# Sequence changes in an antibody Fv against a Bacillaceae transposase

The target was a transposase from Bacillaceae, possibly a single domain of it; transposases move DNA segments within genomes. The binder was an antibody Fv with one heavy and one light chain. Structures and binding changes alike were computed, and none was confirmed by measurement.

Target sequence: MSKITFSTKDINILQKNPNIQRVSERSITYTDDFKNRFIDEYQTGKFPRQIFEENGFNVEIIGIKRIEQSAYRWKKAVAVFRTSDRAIFIQQTRFFY

Starting design: VH: QVQLVQSGAEVKKPGSSVKVSCKASGGSFDDSVISWVRQAPGQGLEWMGWINPFFGTTNYAQKFQGRVIITADESSNTAYMELNSLKSEDTAVYYCAKQTELYSSSSGYSSSGIAGIWGQGTMVTVSS VL: DIVLTQTPLSLPVSLGDQASISCRSSQSLVDSYGNTNLHWYLQKPGQSPKLLIYKVSNRESGVPDRFSGSGSGTDFTLKISRVEAEDLGVYFCSQTLNFPVTTFGAGTKLELK

Predicted starting complex, target first:
Amino acid sequence: MSKITFSTKDINILQKNPNIQRVSERSITYTDDFKNRFIDEYQTGKFPRQIFEENGFNVEIIGIKRIEQSAYRWKKAVAVFRTSDRAIFIQQTRFFY
Amino acid sequence: QVQLVQSGAEVKKPGSSVKVSCKASGGSFDDSVISWVRQAPGQGLEWMGWINPFFGTTNYAQKFQGRVIITADESSNTAYMELNSLKSEDTAVYYCAKQTELYSSSSGYSSSGIAGIWGQGTMVTVSS
Amino acid sequence: DIVLTQTPLSLPVSLGDQASISCRSSQSLVDSYGNTNLHWYLQKPGQSPKLLIYKVSNRESGVPDRFSGSGSGTDFTLKISRVEAEDLGVYFCSQTLNFPVTTFGAGTKLELK
Repeated sequence: MSKITFSTKDINILQKNPNIQRVSERSITYTDDFKNRFIDEYQTGKFPRQIFEENGFNVEIIGIKRIEQSAYRWKKAVAVFRTSDRAIFIQQTRFFY
Repeated sequence: QVQLVQSGAEVKKPGSSVKVSCKASGGSFDDSVISWVRQAPGQGLEWMGWINPFFGTTNYAQKFQGRVIITADESSNTAYMELNSLKSEDTAVYYCAKQTELYSSSSGYSSSGIAGIWGQGTMVTVSS
Repeated sequence: DIVLTQTPLSLPVSLGDQASISCRSSQSLVDSYGNTNLHWYLQKPGQSPKLLIYKVSNRESGVPDRFSGSGSGTDFTLKISRVEAEDLGVYFCSQTLNFPVTTFGAGTKLELK
């Protein structure tokens, strides 16, 4: 089940994760470095939940649905920059630089 | 539930190639990789490689490097394994397998890598 | 490369016997998360392999409790408390320490005497 809001305790735990740029009661903004690492690791056959846990996230705090939604958005964003019919991978260094 | 349905048996001559298909039915590949495993008659299981169907990223066992090509068509939920320069020793049943993420109430989610769903197998016979 | 060695390669039994199959790994199968990546499959005649036990001791859904797995590090055992006719076939251990790279043991054929 997805979480609608985070408690103050959960926000304090999440803020310590270097892969988070910003967190509020209702949202998480992840670093671009983590998004890129997610895509690299996903290509090696790791599941989204696994990648988040290996990068210091507690699935019980974030919730599996939030992880799945983030994964879907990031995979789709990268897929837009295809270079061939068969293989689609665009390594983004920085979207905002 | 997802089922993996493979293409039919093939008889091939030495030096030729074979391309086996593996279609997900009743679902999709999800976030899983698709592995290819073969079994020669009376022998054990031999892992050949895998593909991430979303990105097309592959990894091949060293034994098959240069002879195997694994591809996927995400839109049709179908993966393919092509083996080139066939020899009689390539006579085997070829399986595709879908890796799954397993959940246990005692340990939570686990890293998968576990082929929980297998296709029915495709017999490929290489004979002169 | 990780080598899995199964013993015995052939295990003749009578129905109702207890059976025990060994799998030894050339290196530890424990990953950085503490999981031990050793699994067991059964392949019945004419069928594709079917997952029985994952991560040493966890039974897959629908697998009878007469199947149990144990072991640690490099030495693993699959036990069948009372062999039934439906249990006959070839048992494979498998490892996924460096997922997605996978290897299999040579198999143990469980067959009637």

Residues are numbered sequentially along each chain as shown.

## The site and the starting interface

The target site was mostly helical. One part ran from Ile39 to Glu54, interrupted by a short loop at Gly45, Lys46 and Phe47; the other spanned Lys75 to Ala79. It offered exposed aromatic rings (Tyr42, Phe47), basic side chains (Arg49, Lys75, Lys76) and an acidic pair (Glu53, Glu54).

The heavy chain made most of the modelled contacts. Its first two loops lay over Tyr42, Thr44 and the second helix, and its third loop reached Phe47 and Arg49. On the light chain, Tyr33 met target Glu54 and Phe99 met target Gly45.

Each step below was compared with the template, meaning the best design up to that point.

## Step 1: heavy tryptophan 50 to proline

Heavy Trp50, in the second loop, packed against target Thr44. With proline there, binding was predicted to be down against the template, which was kept. The model gave no reliable placement for the new residue. Proline is much smaller and has no aromatic ring, so lost contact area is a likely reason.

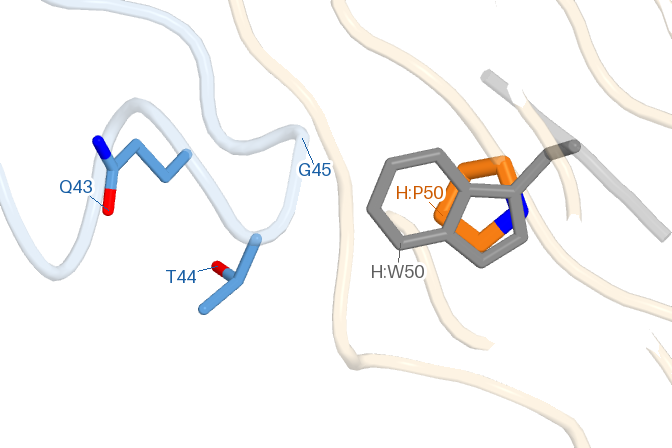
Heavy tryptophan 50 to proline near target Gln43, Thr44 and Gly45, with the old side chain in gray, the new one in orange and target residues in blue. Throughout, dashed lines are the polar contacts of just the one model drawn; the description keeps to bonds found in a majority of the models.

## Step 2: heavy phenylalanine 55 to tryptophan

Heavy Phe55 packed among target Ile39, Tyr42, Gln43 and Val78, bridging the two helical parts. All told, the tryptophan variant was predicted to bind the target far more weakly, and the template stayed unchanged. No dependable pose was available to show new contacts. Tryptophan is also aromatic but bulkier, so it may have been too large for the space.

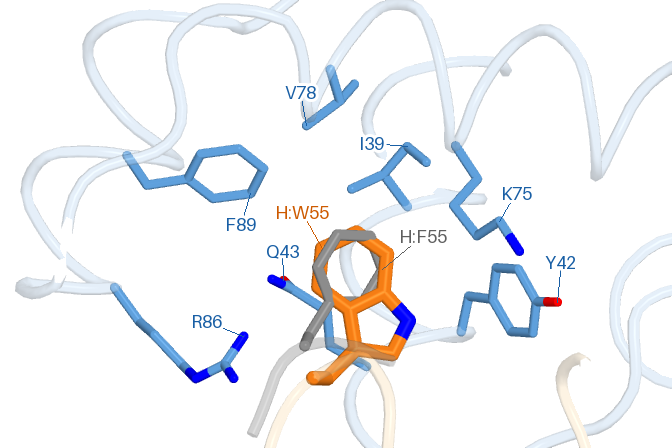
Heavy phenylalanine 55 to tryptophan, drawn with target Ile39, Tyr42, Gln43, Lys75, Val78, Arg86 and Phe89.

## Step 3: heavy glutamate 101 to tyrosine, with light phenylalanine 99 to glycine

Heavy Glu101, in the third loop, packed on target Phe47 and formed a salt bridge with target Arg49. Light Phe99 packed on target Gly45. Carrying both changes, the binder was predicted to form a weaker interaction than the template, which was retained. Neither new residue could be placed with confidence. Tyrosine cannot supply the lost negative charge and glycine has no side chain, so either change might have contributed.

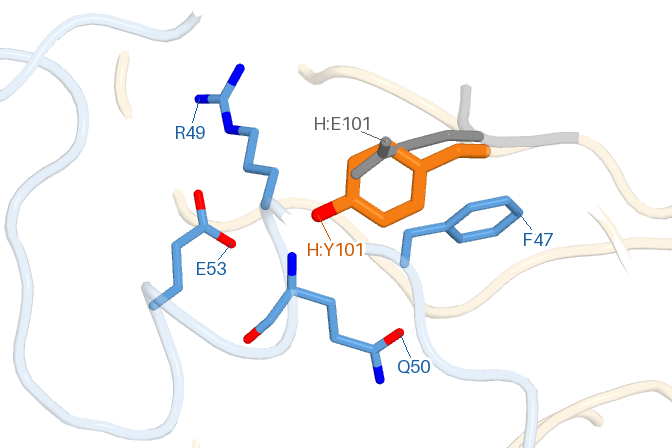
Heavy glutamate 101 to tyrosine beside target Phe47, Arg49, Gln50 and Glu53.

## Step 4: heavy proline 53 to isoleucine, with heavy glutamate 101 to tyrosine

Heavy Pro53 had no steady contact with the target, while heavy Glu101 again held target Phe47 and Arg49. The double variant probably binds much less strongly, by prediction, and the template was not replaced. The modelled pose was too uncertain to read contacts from. Loss of the charge facing Arg49 is a plausible factor, but the share due to isoleucine 53 is unknown.

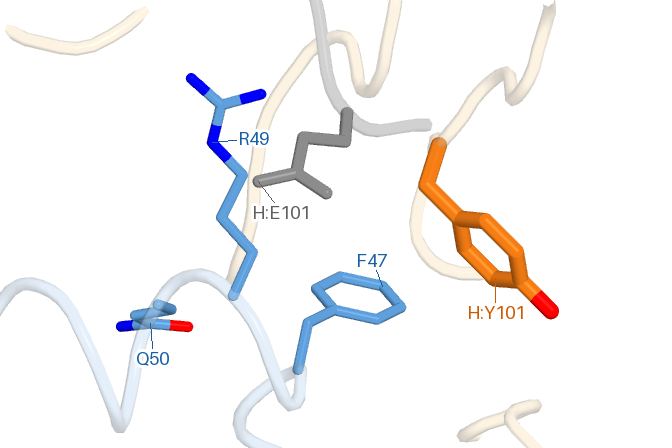
Heavy glutamate 101 to tyrosine, shown with target Phe47, Arg49 and Gln50.

## Step 5: heavy tryptophan 50 to arginine

The template still had heavy Trp50 packed on target Thr44. It seems from the predictions that the arginine variant binds the target far less strongly than the template, which was carried on. Arginine's position was not resolved reliably. It is long but charged and not aromatic, so it was probably a poor substitute for a broad, largely nonpolar ring.

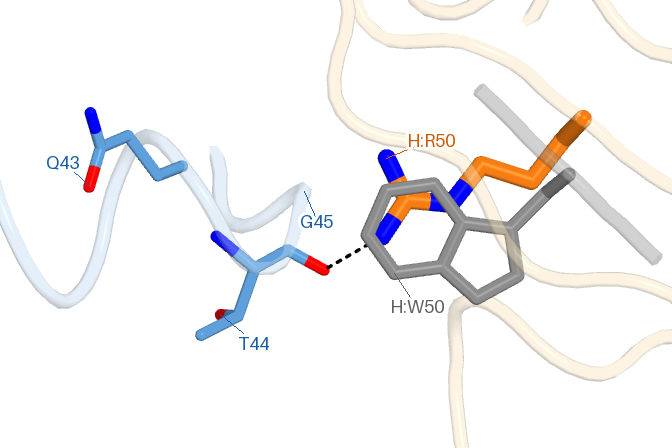
Heavy tryptophan 50 to arginine near target Gln43, Thr44 and Gly45.

## Step 6: heavy aspartate 31 to leucine, with heavy threonine 100 to leucine

Heavy Asp31, in the first loop, hydrogen-bonded to target Tyr42, packed on Tyr42 and Pro48, and formed a salt bridge with target Lys75. Heavy Thr100 made only marginal contact with target Phe47. With both leucines, binding was predicted to be about flat against the template, which was left as it was.

Leu31 kept only the packing on Tyr42, and Leu100 remained marginal. Elsewhere, heavy Phe54 gained packing on target Arg82, heavy Phe55 on target Phe89, and heavy Gln99 a hydrogen bond to the backbone of target Gly45. These gains may have offset the lost polar contacts.

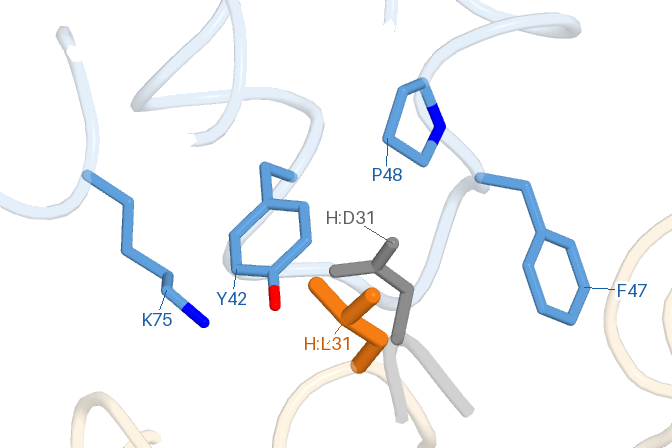
Heavy aspartate 31 to leucine, with target Tyr42, Phe47, Pro48 and Lys75.

## Step 7: heavy serine 32 to alanine, with heavy glycine 108 to serine

Heavy Ser32 just grazed target Phe47, and heavy Gly108 had no steady target contact. All told, the double variant was predicted to bind the target more strongly, so both changes entered the template. Ala32 now packed on Phe47, while Ser108 still lacked a steady contact. A nonpolar alanine plausibly suits the aromatic ring, although the two effects were not separated.

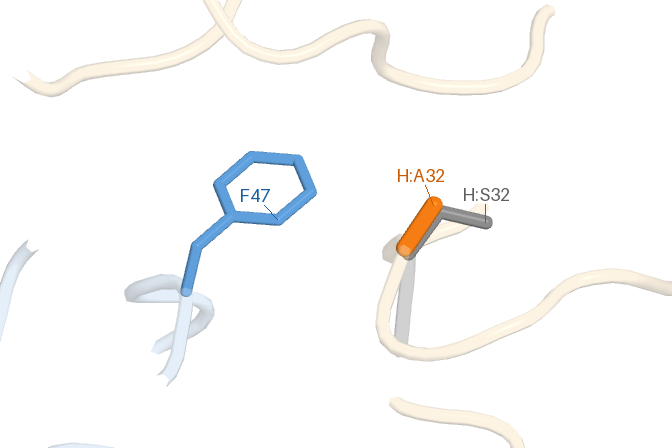
Heavy serine 32 to alanine beside target Phe47.

## Step 8: heavy aspartate 31 to tyrosine, with heavy serine 111 to alanine

Heavy Asp31 retained its contacts with target Tyr42, Pro48 and Lys75. Heavy Ser111 lay at the edge of target Arg49, Gln50 and Glu53. Carrying both changes, the binder was predicted to form a far weaker interaction than the template, which was kept. No trustworthy arrangement emerged for either residue. Tyrosine is larger and lacks the charge that paired with Lys75, a possible reason, but alanine 111 was not tested alone.

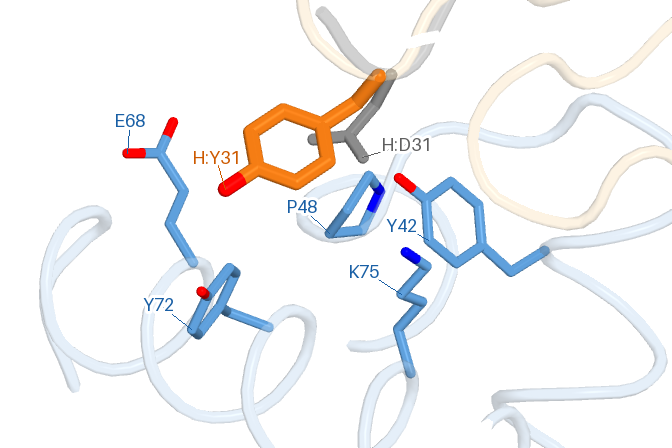
Heavy aspartate 31 to tyrosine, with target Tyr42, Pro48, Glu68, Tyr72 and Lys75.

## Step 9: heavy tryptophan 50 to threonine, with heavy phenylalanine 54 to tyrosine

Heavy Trp50 packed on target Thr44, and heavy Phe54 on target Lys75 and Ala79. The double variant probably binds less strongly, by prediction, and the template stood.

Thr50 lost steady contact, whereas Tyr54 kept both of its partners. Heavy Asp31 lost its hydrogen bond to Tyr42 and its packing on Tyr42 and Pro48. Heavy Ser112 gained a hydrogen bond to target Gln50, and light Phe99 gained packing on Thr44. The small threonine probably could not replace tryptophan's surface, though the changes were tested only together.

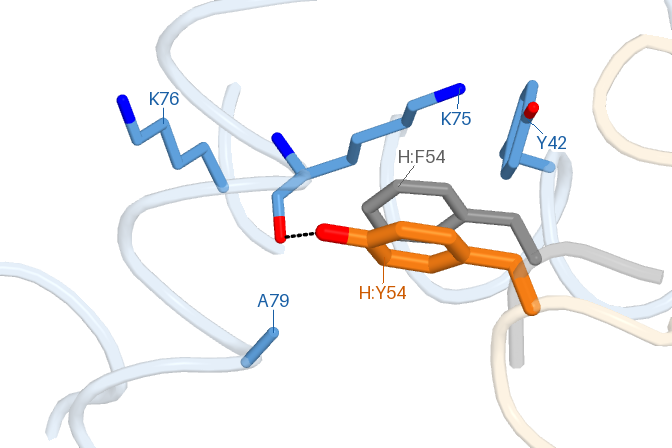
Heavy phenylalanine 54 to tyrosine, with target Tyr42, Lys75, Lys76 and Ala79.

## Step 10: heavy glutamate 101 to asparagine, with light phenylalanine 99 to isoleucine

In the template, heavy Glu101 packed on target Phe47 and Arg49 and kept its salt bridge with Arg49; light Phe99 packed on Phe47. It seems from the predictions that the double variant binds the target far less strongly than the template, which was retained. The new contacts could not be read with confidence. Asparagine is uncharged and cannot form the salt bridge, but isoleucine may also have mattered.

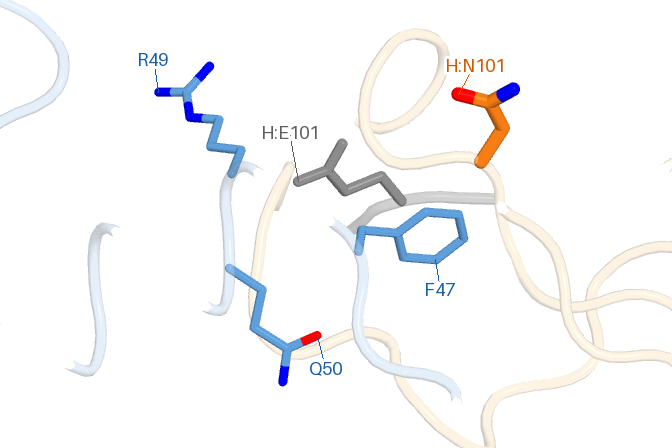
Heavy glutamate 101 to asparagine near target Phe47, Arg49 and Gln50.

## Step 11: heavy asparagine 52 to aspartate

The side chain of heavy Asn52 hydrogen-bonded to the backbone of target Tyr42. With aspartate there, binding was predicted to be far down against the template, which did not change. The model offered no firm position for Asp52. The two side chains are similar in size, so the added negative charge and altered hydrogen bonding are the likelier causes.

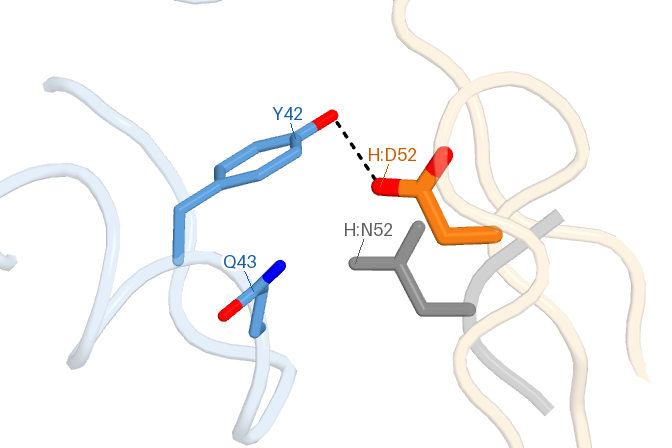
Heavy asparagine 52 to aspartate, shown with target Tyr42 and Gln43.

## Step 12: heavy aspartate 31 to isoleucine, with heavy phenylalanine 55 to arginine

Heavy Asp31 held target Tyr42, Pro48 and Lys75, while heavy Phe55 packed on target Ile39, Tyr42, Gln43, Lys75 and Val78. All told, the double variant was predicted to bind the target far more weakly, and the template remained in place. Neither replacement had a well-defined pose. Arginine puts positive charge near Lys75, and isoleucine removes the negative charge that paired with it; their separate effects are unknown.

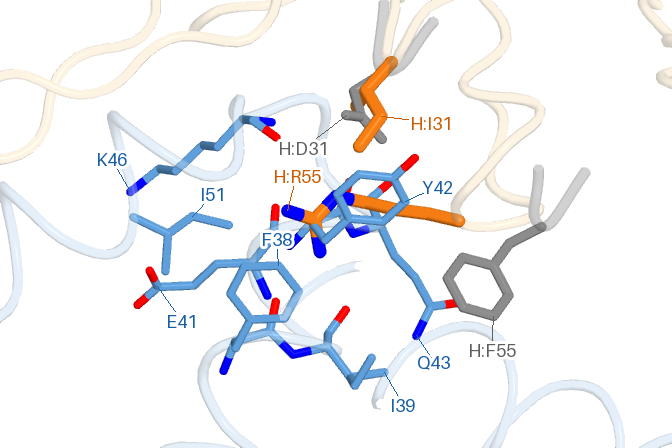
Heavy phenylalanine 55 to arginine and aspartate 31 to isoleucine, laid onto the earlier design's pose, with target Phe38, Ile39, Glu41, Tyr42, Gln43, Lys46 and Ile51.

## Step 13: heavy glutamate 101 to lysine

Heavy Glu101 still packed on target Phe47 and Arg49 and paired with Arg49. Carrying lysine instead, the binder was predicted to form a far weaker interaction than the template, which was kept. Lys101 had no clear placement. The change reversed the charge facing Arg49, so repulsion is a likely explanation.

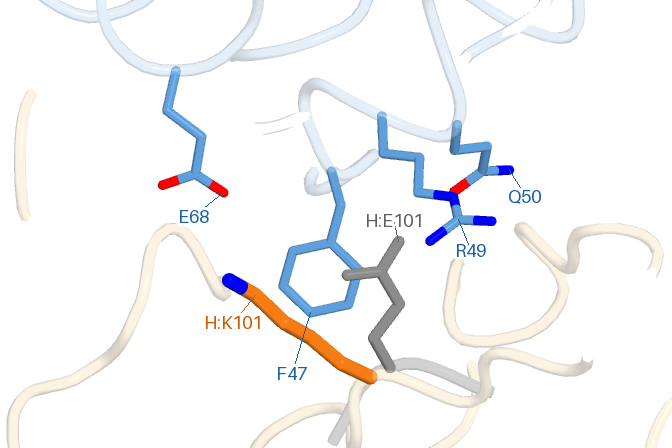
Heavy glutamate 101 to lysine, with target Phe47, Arg49, Gln50 and Glu68.

## Step 14: heavy glutamine 99 to serine

Heavy Gln99, in the third loop, packed on target Phe47. The serine variant probably binds far more strongly, by prediction, and serine 99 joined the template. Ser99 packed on the same phenylalanine. A smaller side chain may sit more easily there, but the contacts do not explain so large a shift.

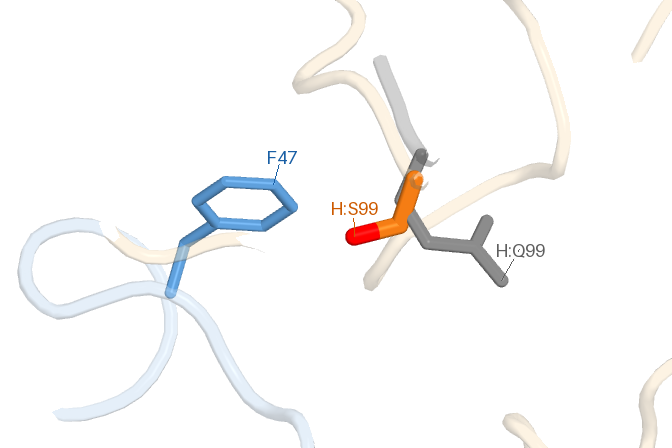
Heavy glutamine 99 to serine beside target Phe47.

## Step 15: heavy aspartate 31 to methionine

Heavy Asp31 now packed on target Tyr42, Phe47 and Pro48, with its hydrogen bond to Tyr42 and salt bridge to Lys75 intact. It seems from the predictions that the methionine variant binds the target far less strongly than the template, which was left unaltered.

Met31 packed on Tyr42, Pro48 and Ala71. Heavy Glu101 gained a salt bridge with Arg49, and heavy Ser111 packed on Arg49 and Gln50, while heavy Phe55 lost Lys75. Methionine cannot form aspartate's polar contacts, which the gains apparently did not offset.

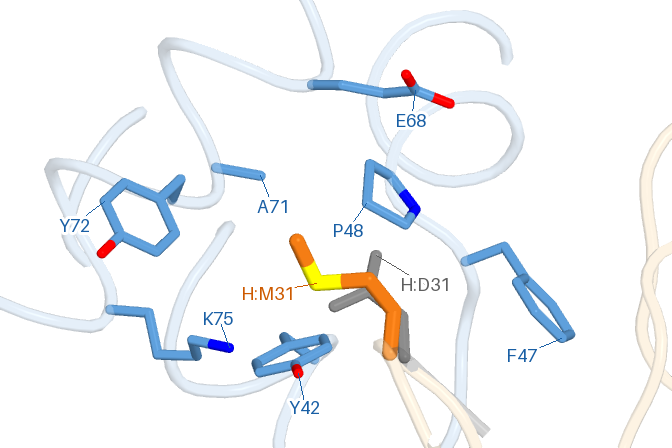
Heavy aspartate 31 to methionine, with target Tyr42, Phe47, Pro48, Glu68, Ala71, Tyr72 and Lys75.

## The final design

The best design was the template from step 14. It carried alanine 32, serine 99 and serine 108 on the heavy chain, and its predicted binding was far stronger than that of the starting design.

Final design: VH: QVQLVQSGAEVKKPGSSVKVSCKASGGSFDDAVISWVRQAPGQGLEWMGWINPFFGTTNYAQKFQGRVIITADESSNTAYMELNSLKSEDTAVYYCAKSTELYSSSSSYSSSGIAGIWGQGTMVTVSS VL: DIVLTQTPLSLPVSLGDQASISCRSSQSLVDSYGNTNLHWYLQKPGQSPKLLIYKVSNRESGVPDRFSGSGSGTDFTLKISRVEAEDLGVYFCSQTLNFPVTTFGAGTKLELK

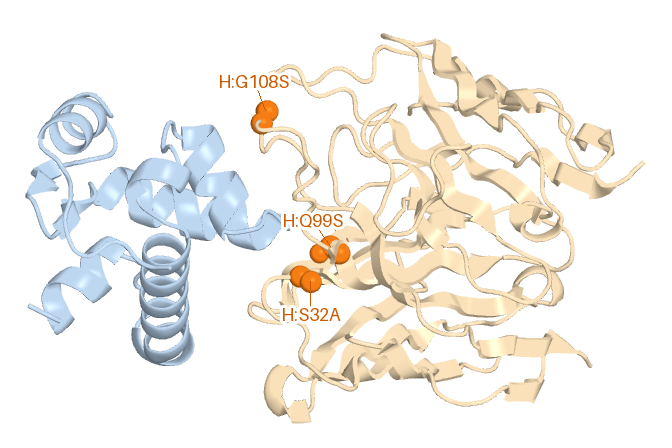
The whole final complex, with the target in pale blue, the binder in pale orange and the side chains that differ from the start as orange spheres.

## What this target wants from a binder

The predictions favor a heavy-chain interface centered on target Tyr42, Thr44, Phe47 and the Lys75 helix. At heavy 50, they favor a broad aromatic side chain over Thr44; proline and arginine each fared worse alone, and threonine did so alongside another change. At heavy 55, phenylalanine is favored between the helices: tryptophan was much worse alone, and arginine was much worse in a pair. At heavy 52, neutral asparagine is favored over aspartate.

Heavy 31 favors aspartate, which can engage both Tyr42 and Lys75. The evidence is not uniform: leucine, paired with another change, was about neutral in the starting design, whereas methionine alone was much worse in the later template. Heavy 101 favors glutamate near Arg49. Lysine gives the clearest warning, since tyrosine and asparagine were tested only in pairs. The final model shows Glu101 packing on Phe47 but no salt bridge, so charge pairing may be only part of its role.

Around Phe47, small side chains are favored at heavy 32 and 99. The support is strongest for serine 99, tested alone; alanine 32 arrived with serine 108. The light chain's preferences remain unsettled, because both changes at light Phe99 accompanied changes at heavy Glu101. Overall, the predictions advise against adding positive charge opposite Arg49 or Lys75, shrinking the aromatic at heavy 50, or enlarging the one at heavy 55.